A surface that mixes charged side chains with exposed aromatic and aliphatic ones poses a double problem. A binder must cover the nonpolar parts while giving every charge it takes out of water a suitable partner. The site considered here, on a DUF6176 family protein from Actinomycetes, is such a surface, and the binder is a nanobody.

Target sequence: MRAELTRFRVLPGHSAVVEEWMAFLRRHEAAVRETLPAEKMHVESVFTETVDGVQYLYWYSVQGEGGASVADSTHWLGRVHLDYWDRCIDPDYPPQDLTLCQHVTSQEVEAAARATQ

Starting nanobody: EVQLVESGGGLVQPGGSLRLSCAASGFTFSLYFMSWVRQAPGKGLEWIGRISFFSETKYNPSLKSLVTISRDNSKNTLYLQMNSLRAEDTATYYCARLNVTFDLRIKGLSSVIDYWGQGTTVTVSS

Backbone model:
């Protein structure tokens, strides 16, 4: 089980596209949940902030080993997701993996995650 | 089976305009990025541009003023509008399906062409 936090930069003037993207994910939550087992994705959360007029997206995940990427899926959700990514994520900003300093889960959650691995 | 069939090529005078079409079948067209590529006689392949799932376009900077890519998902058809054609635009024009994926190594998008059409020939000559 591996926790990651990655920061991406949003292209200038594309905050409305990000809002549309997040609304799309919330509207289709059931379809998103269906993709998680194949990805071995236990937790996926997206955070945003704007600092000095620049918007960033933070992608937090807790994933088991050997999971498929949603981006490699032929599922229609994965393709819509990639289109949003293409529209609003700045390709000239290298993704920034934040350093994990501490990660703790309850014994019950950890045991459940091992059982699915 | 995936099929891409280009049409609309032919002879056109310098300064003229032409619209190429690409009929797609055998896959869910509305869920794929699509691309146009050309090959002038005796030359290598030259990327023209691509259009996303939501009709967002990106173009080869050297061709951006000459071309417009569009799509009609209800007709499973990709289009290339070309204007102000020059002799150097003489080429075979190919429709291509673009497989866009997320590359975990770079944490970003990667794309490859996975299917090609047979091509349609455009000749710009007086």

Every verdict on binding comes from scoring the interface of a computed structure, and nothing is measured. Numbering is sequential along each chain, not by an antibody scheme.

The nanobody's CDR1 and CDR2 loops face a helical stretch bearing target Arg79, Asp83, Asp86 and Arg87. CDR3 reaches target Trp85 and nearby strand and loop residues. Each step alters the template, meaning the best design so far, and all mutations are in the binder.

## Step 1: Leu109 to Gln

Leu109 in CDR3 rests against target Trp85 and Asp86. With Gln, predicted affinity falls, and the template stays. The variant cannot be placed reliably, but a polar amide is probably a poor substitute for a hydrocarbon beside an indole ring.

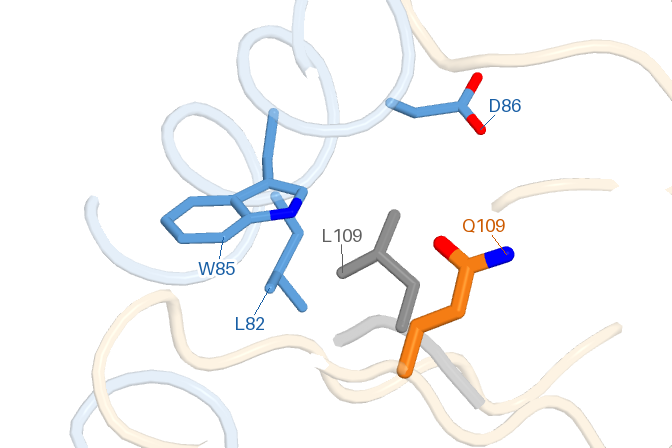
Leu109 to Gln, overlaid on the earlier pose, with the old side chain gray, the new one orange, and target Leu82, Trp85 and Asp86 blue. Only one of the repeated predictions is pictured each time, with dashes for its possible hydrogen bonds; the text counts only contacts that most of the models share.

## Step 2: Tyr32 to Asp

Tyr32 in CDR1 lies along target Arg79 and hydrogen-bonds to it. Predicted affinity is about the same with Asp, so Tyr remains. Asp forms a salt bridge to Arg79, which may just repay the lost contacts.

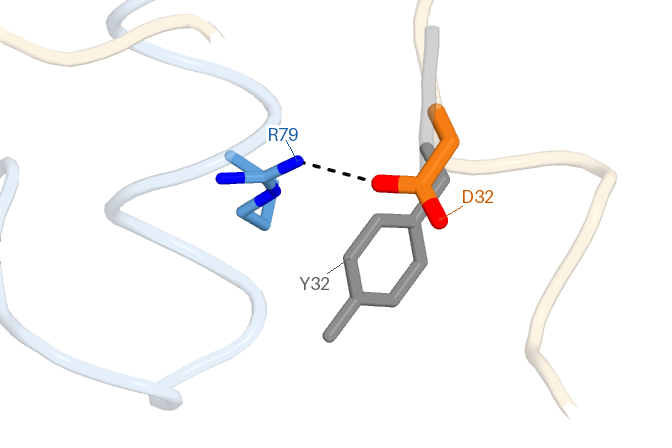
Tyr32 to Asp beside target Arg79.

## Step 3: Phe54 to Ser

Phe54 in CDR2 contacts target Val80, Asp83, Tyr84 and Arg87, and its backbone hydrogen-bonds to Asp83. Ser is predicted to strengthen binding and enters the template. It hydrogen-bonds to Asp83, while binder Leu109 gains contact with target Leu82. Removing a bulky ring may let the nanobody settle better against the helix.

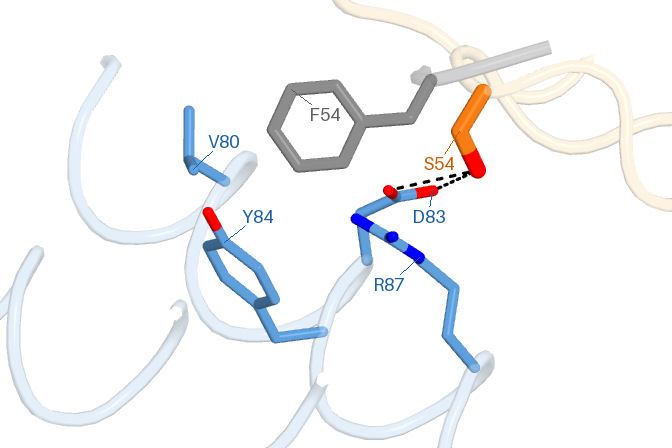
Phe54 to Ser with target Val80, Asp83, Tyr84 and Arg87.

## Step 4: Leu31 to Ser and Arg50 to Tyr

Leu31 in CDR1 grazes target Trp76, Arg79 and Val80, and Arg50 in CDR2 forms a salt bridge with target Asp86. The double mutant is a poorer predicted binder and is set aside. Ser31 only brushes Arg79, and Tyr50 touches and hydrogen-bonds to Asp86. CDR3 gains backbone hydrogen bonds, but binder Tyr32 and Phe33 lose hold of target Arg79 and Asp83, respectively. The missing charge pair may matter, though neither mutation is isolated.

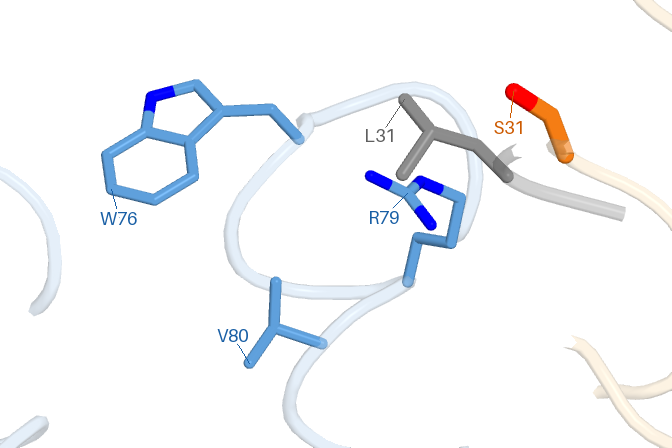
Leu31 to Ser near target Trp76, Arg79 and Val80.

## Step 5: Ser52 to Asn

Ser52 in CDR2 hydrogen-bonds to target Asp83. Predicted affinity rises with Asn, which is carried forward. Asn lies against Asp83 and hydrogen-bonds to target Asp86. The backbone of binder Phe53 now bonds to Asp83, and Ser54 meets target Arg87. A slightly longer neutral donor seems to suit the space between the two carboxylates.

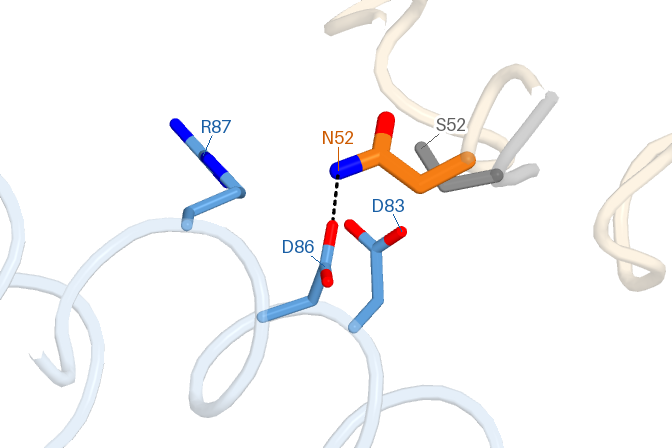
Ser52 to Asn with target Asp83, Asp86 and Arg87.

## Step 6: Arg50 to Leu and Asn52 to Ser

Both old residues engage target Asp86, Arg50 by a salt bridge and Asn52 by a hydrogen bond. Predicted affinity falls sharply, and neither mutation is kept. No dependable complex emerges. Stripping Asp86 of both partners is a likely cause, with each mutation's share uncertain.

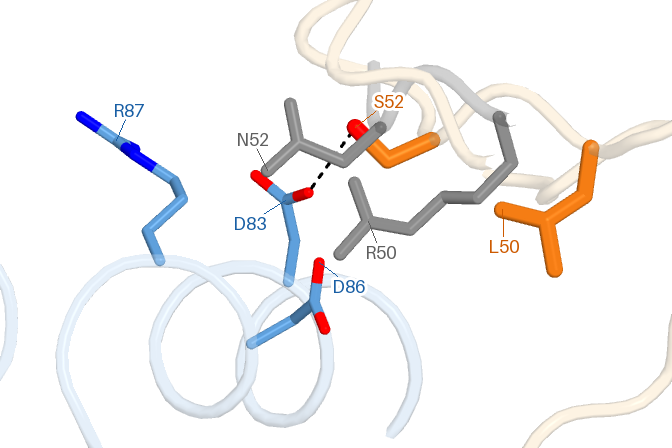
Arg50 to Leu and Asn52 to Ser with target Asp83, Asp86 and Arg87.

## Step 7: Asp103 to Arg

Asp103 in CDR3 has no consistent contact with the target. Arg is predicted to weaken binding greatly, so Asp stays. The variant's placement is uncertain, and contacts do not explain the loss. Reversing the charge might disturb the loop's shape.

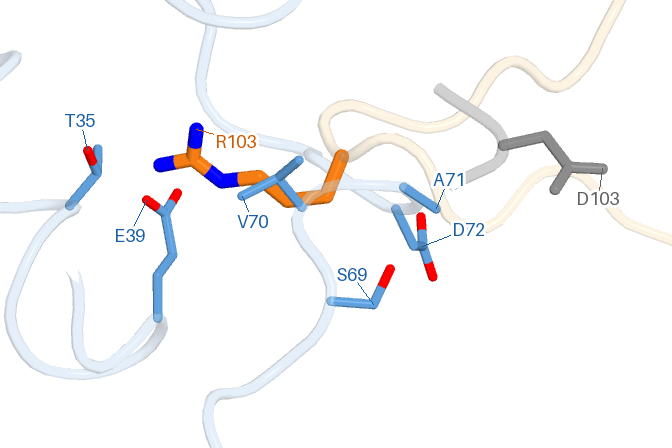
Asp103 to Arg, overlaid on the earlier pose, near target Thr35, Glu39 and Ser69 through Asp72.

## Step 8: Phe53 to Ile and Phe102 to Tyr

Phe53 in CDR2 contacts target Arg79, Val80 and Asp83, while Phe102 in CDR3 leans on target Trp85. Predicted affinity increases, and both mutations join the template. Ile53 gives up Val80 but keeps the other contacts, including a backbone hydrogen bond to Asp83, and Tyr102 stays on Trp85. The backbone of binder Ser54 also bonds to Asp83, suggesting a better seated CDR2, although this step alone cannot assign credit.

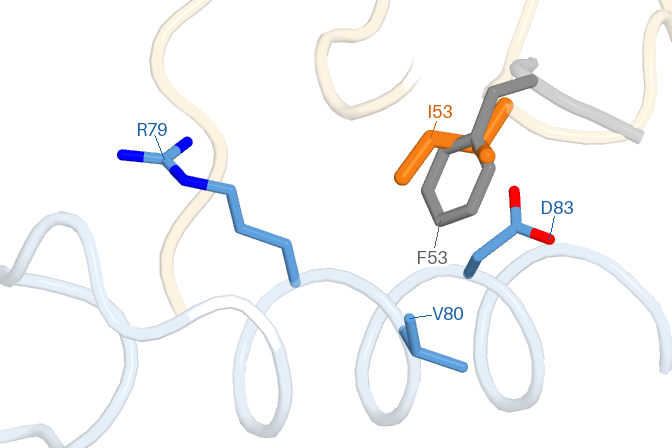
Phe53 to Ile with target Arg79, Val80 and Asp83.

## Step 9: Tyr102 to Phe

This reversal removes the hydroxyl from the ring touching target Trp85. Predicted affinity hardly moves, and the template keeps Tyr. Phe makes the same contact, while binder Glu56 comes near the like-charged target Asp86. Since either ring serves, the previous gain probably comes mainly from Ile53.

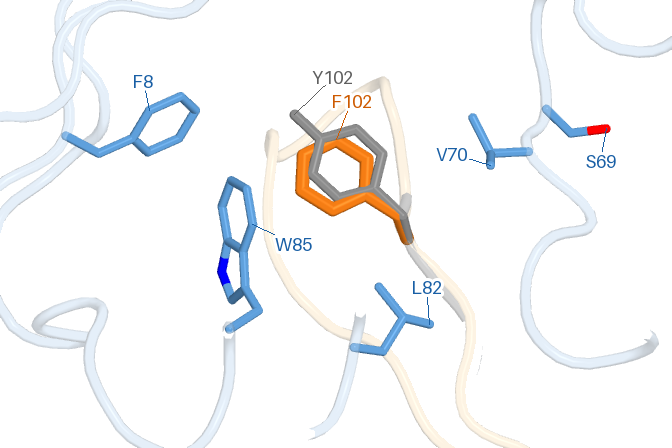
Tyr102 to Phe among target Phe8, Ser69, Val70, Leu82 and Trp85.

## Step 10: Ser54 to Ala

Ser54 bonds to target Asp83 through both hydroxyl and backbone, and touches target Arg87. The Ala variant is a comparable predicted binder, and Ser is retained. Only the hydroxyl's bond disappears, which suggests that small size is what favors Ser over Phe.

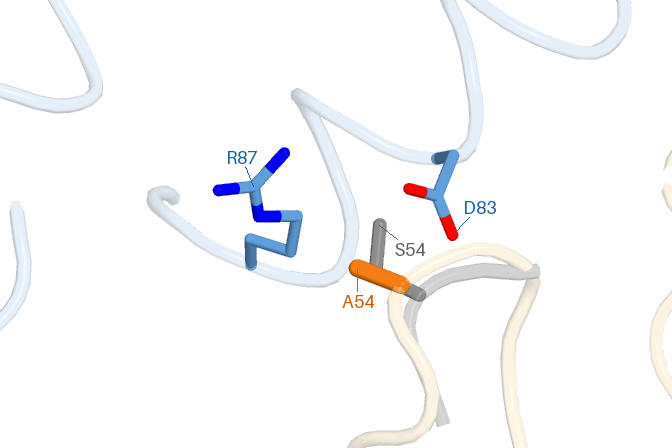
Ser54 to Ala with target Asp83 and Arg87.

## Step 11: Tyr32 to Pro

Tyr32 still provides packing and a hydrogen bond to target Arg79. Predicted affinity decreases with Pro, which is dropped. Pro scarcely reaches Arg79 and, unlike Tyr or Asp, offers it no polar partner, a plausible reason for the loss.

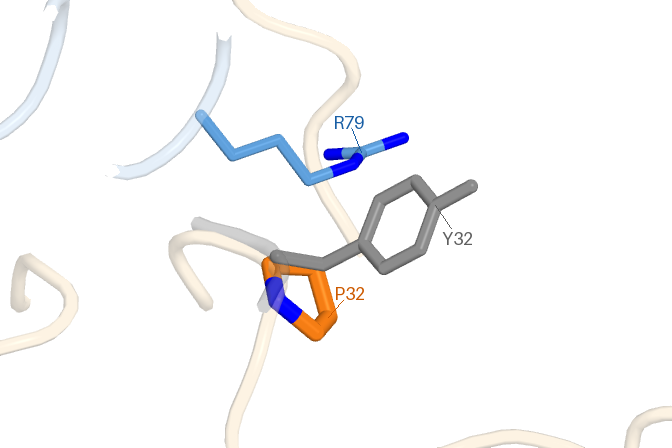
Tyr32 to Pro beside target Arg79.

## Step 12: Lys107 to Pro

Lys107 in CDR3 forms salt bridges with target Glu4 and Asp97, hydrogen-bonds to Thr6, and lies against Thr6, Phe8, Pro95 and Asp97. The mutant is a far poorer predicted binder, so Lys stays. Pro instead touches target Pro91, Tyr93, Pro94 and Pro95. Its short, uncharged ring presumably cannot replace a long chain that both packs and delivers a positive charge.

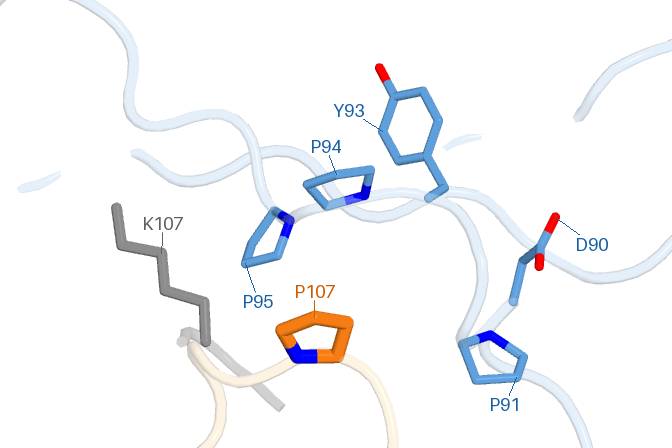
Lys107 to Pro, with the old binder overlaid on the new pose, near target Asp90, Pro91, Tyr93, Pro94 and Pro95.

## Step 13: Arg50 to His

Arg50, the salt-bridge partner of target Asp86, now changes alone. His is predicted to weaken binding and is not adopted. It hydrogen-bonds to Asp86, and binder Lys58 bonds to that residue's backbone. Hydrogen bonds apparently do not replace the charge pair, consistent with the Tyr and Leu double mutants.

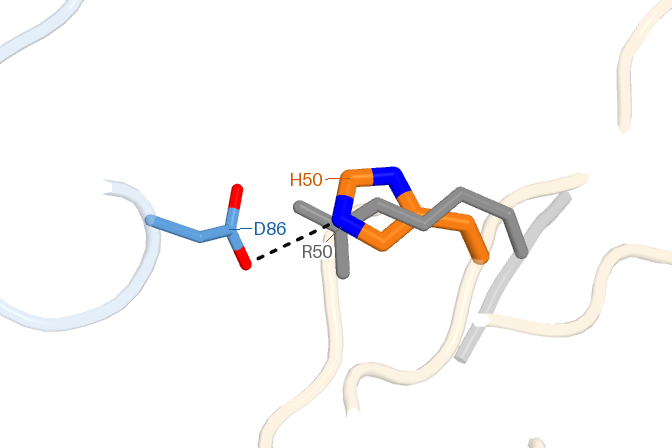
Arg50 to His beside target Asp86.

## Step 14: Arg105 to Lys

Arg105 in CDR3 makes no lasting target contact. Predicted affinity is essentially unchanged with Lys, and the template stands. Lys also finds no partner, and binder Thr101 loses contact with target Ala71 at little apparent cost.

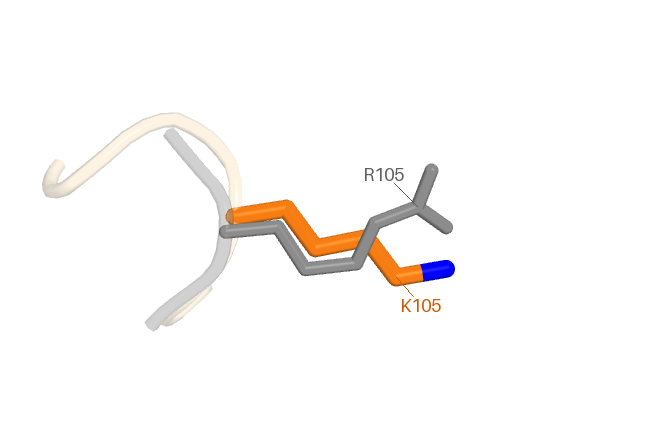
Arg105 to Lys, with no target residue near enough to draw.

## Step 15: Val100 to Phe

Val100 in CDR3 lightly touches target Ala71 and Leu82. With Phe, predicted affinity falls, so Val remains. The ring only skims target Leu82 and Asp86. These contacts explain little, but the extra bulk may be hard to accommodate.

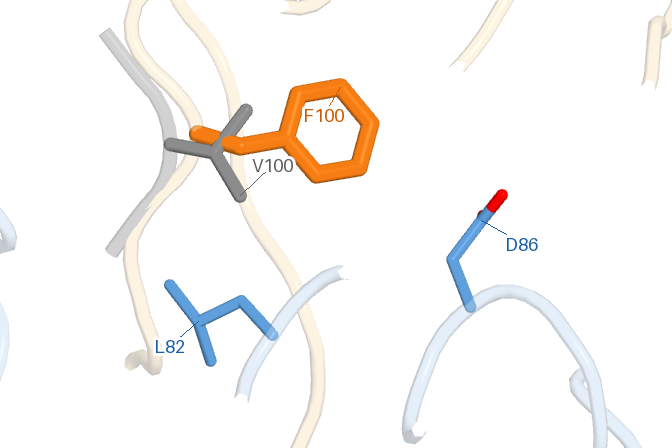
Val100 to Phe near target Leu82 and Asp86.

## Step 16: Asn52 to Asp

Asn52 hydrogen-bonds to target Asp86. Predicted affinity decreases steeply with Asp, and the mutation is discarded. Asp touches target Asp83 and puts a negative charge close to both Asp83 and Asp86. Because its shape nearly matches that of Asn, repulsion is the likely cause.

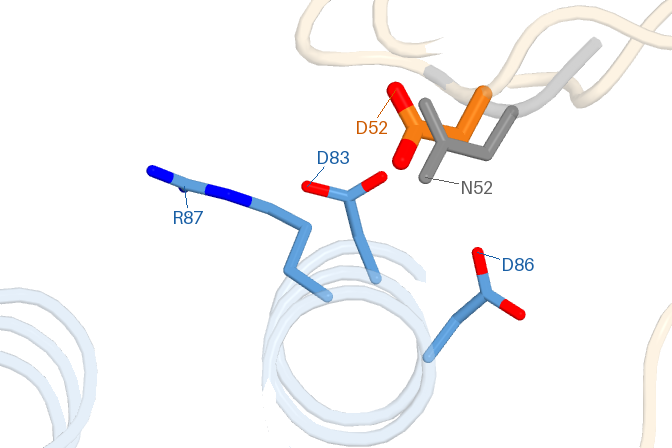
Asn52 to Asp with target Asp83, Asp86 and Arg87.

## Step 17: Ser110 to Asn

Ser110 in CDR3 has no regular partner on the target. Asn leaves predicted affinity about level, and Ser is kept. Asn gains no steady contact either, which probably explains the tolerance.

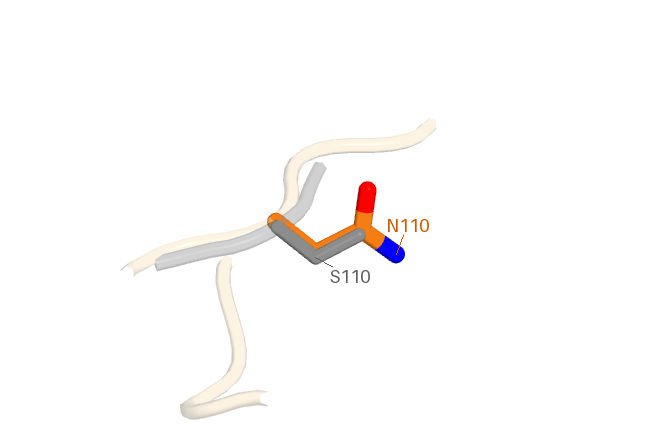
Ser110 to Asn, with no target residue within drawing range.

## Step 18: Asn52 to Tyr

A large phenol replaces the amide that bonds to target Asp86. The result is a much poorer predicted binder, and Asn stays. Tyr also hydrogen-bonds to Asp86 and contacts target Asp83, Asp86 and Arg87, but binder Ser54 loses its hydrogen bonds to Asp83. The ring probably pushes its own loop out of position.

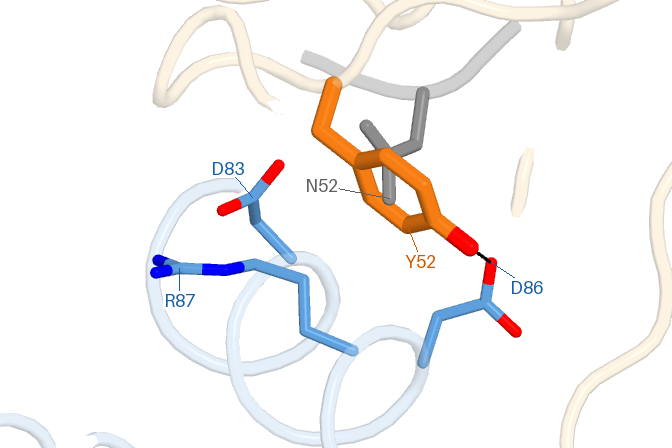
Asn52 to Tyr with target Asp83, Asp86 and Arg87.

## What the target wants

The best design is the template from step 8, carrying Ser52 to Asn, Phe53 to Ile, Phe54 to Ser and Phe102 to Tyr. It is a far better predicted binder than the start, with a confidently modelled interface.

Final nanobody: EVQLVESGGGLVQPGGSLRLSCAASGFTFSLYFMSWVRQAPGKGLEWIGRINISSETKYNPSLKSLVTISRDNSKNTLYLQMNSLRAEDTATYYCARLNVTYDLRIKGLSSVIDYWGQGTTVTVSS

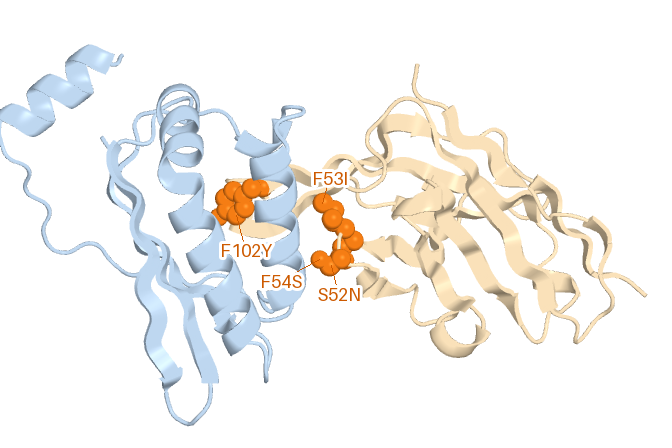
The final complex, with the target pale blue, the binder pale orange and side chains that differ from the start as orange spheres.

Around target Asp83 and Asp86, the predictions favor a positive charge and compact hydrogen-bond donors: Arg at binder position 50, neutral Asn at 52, probably Ile over Phe at 53, and a small Ser or Ala at 54. Binder Phe33 also covers these acids but is untested. A second positive anchor, Lys107, is favored at target Glu4 and Asp97.

Beside target Trp85, the models prefer nonpolar Leu at binder position 109 and accept Phe or Tyr at 102. Target Arg79 is served about equally by Tyr or Asp at 32, while binder positions 105 and 110 tolerate conservative changes.

In the binder, the predictions disfavor losing the charge at 50, acid or bulk at 52, Phe at 54 or 100, Pro at 32 or 107, Gln at 109 and Arg at 103. Along this helix, they reward matched charge and a snug fit more than a large side chain that touches many residues.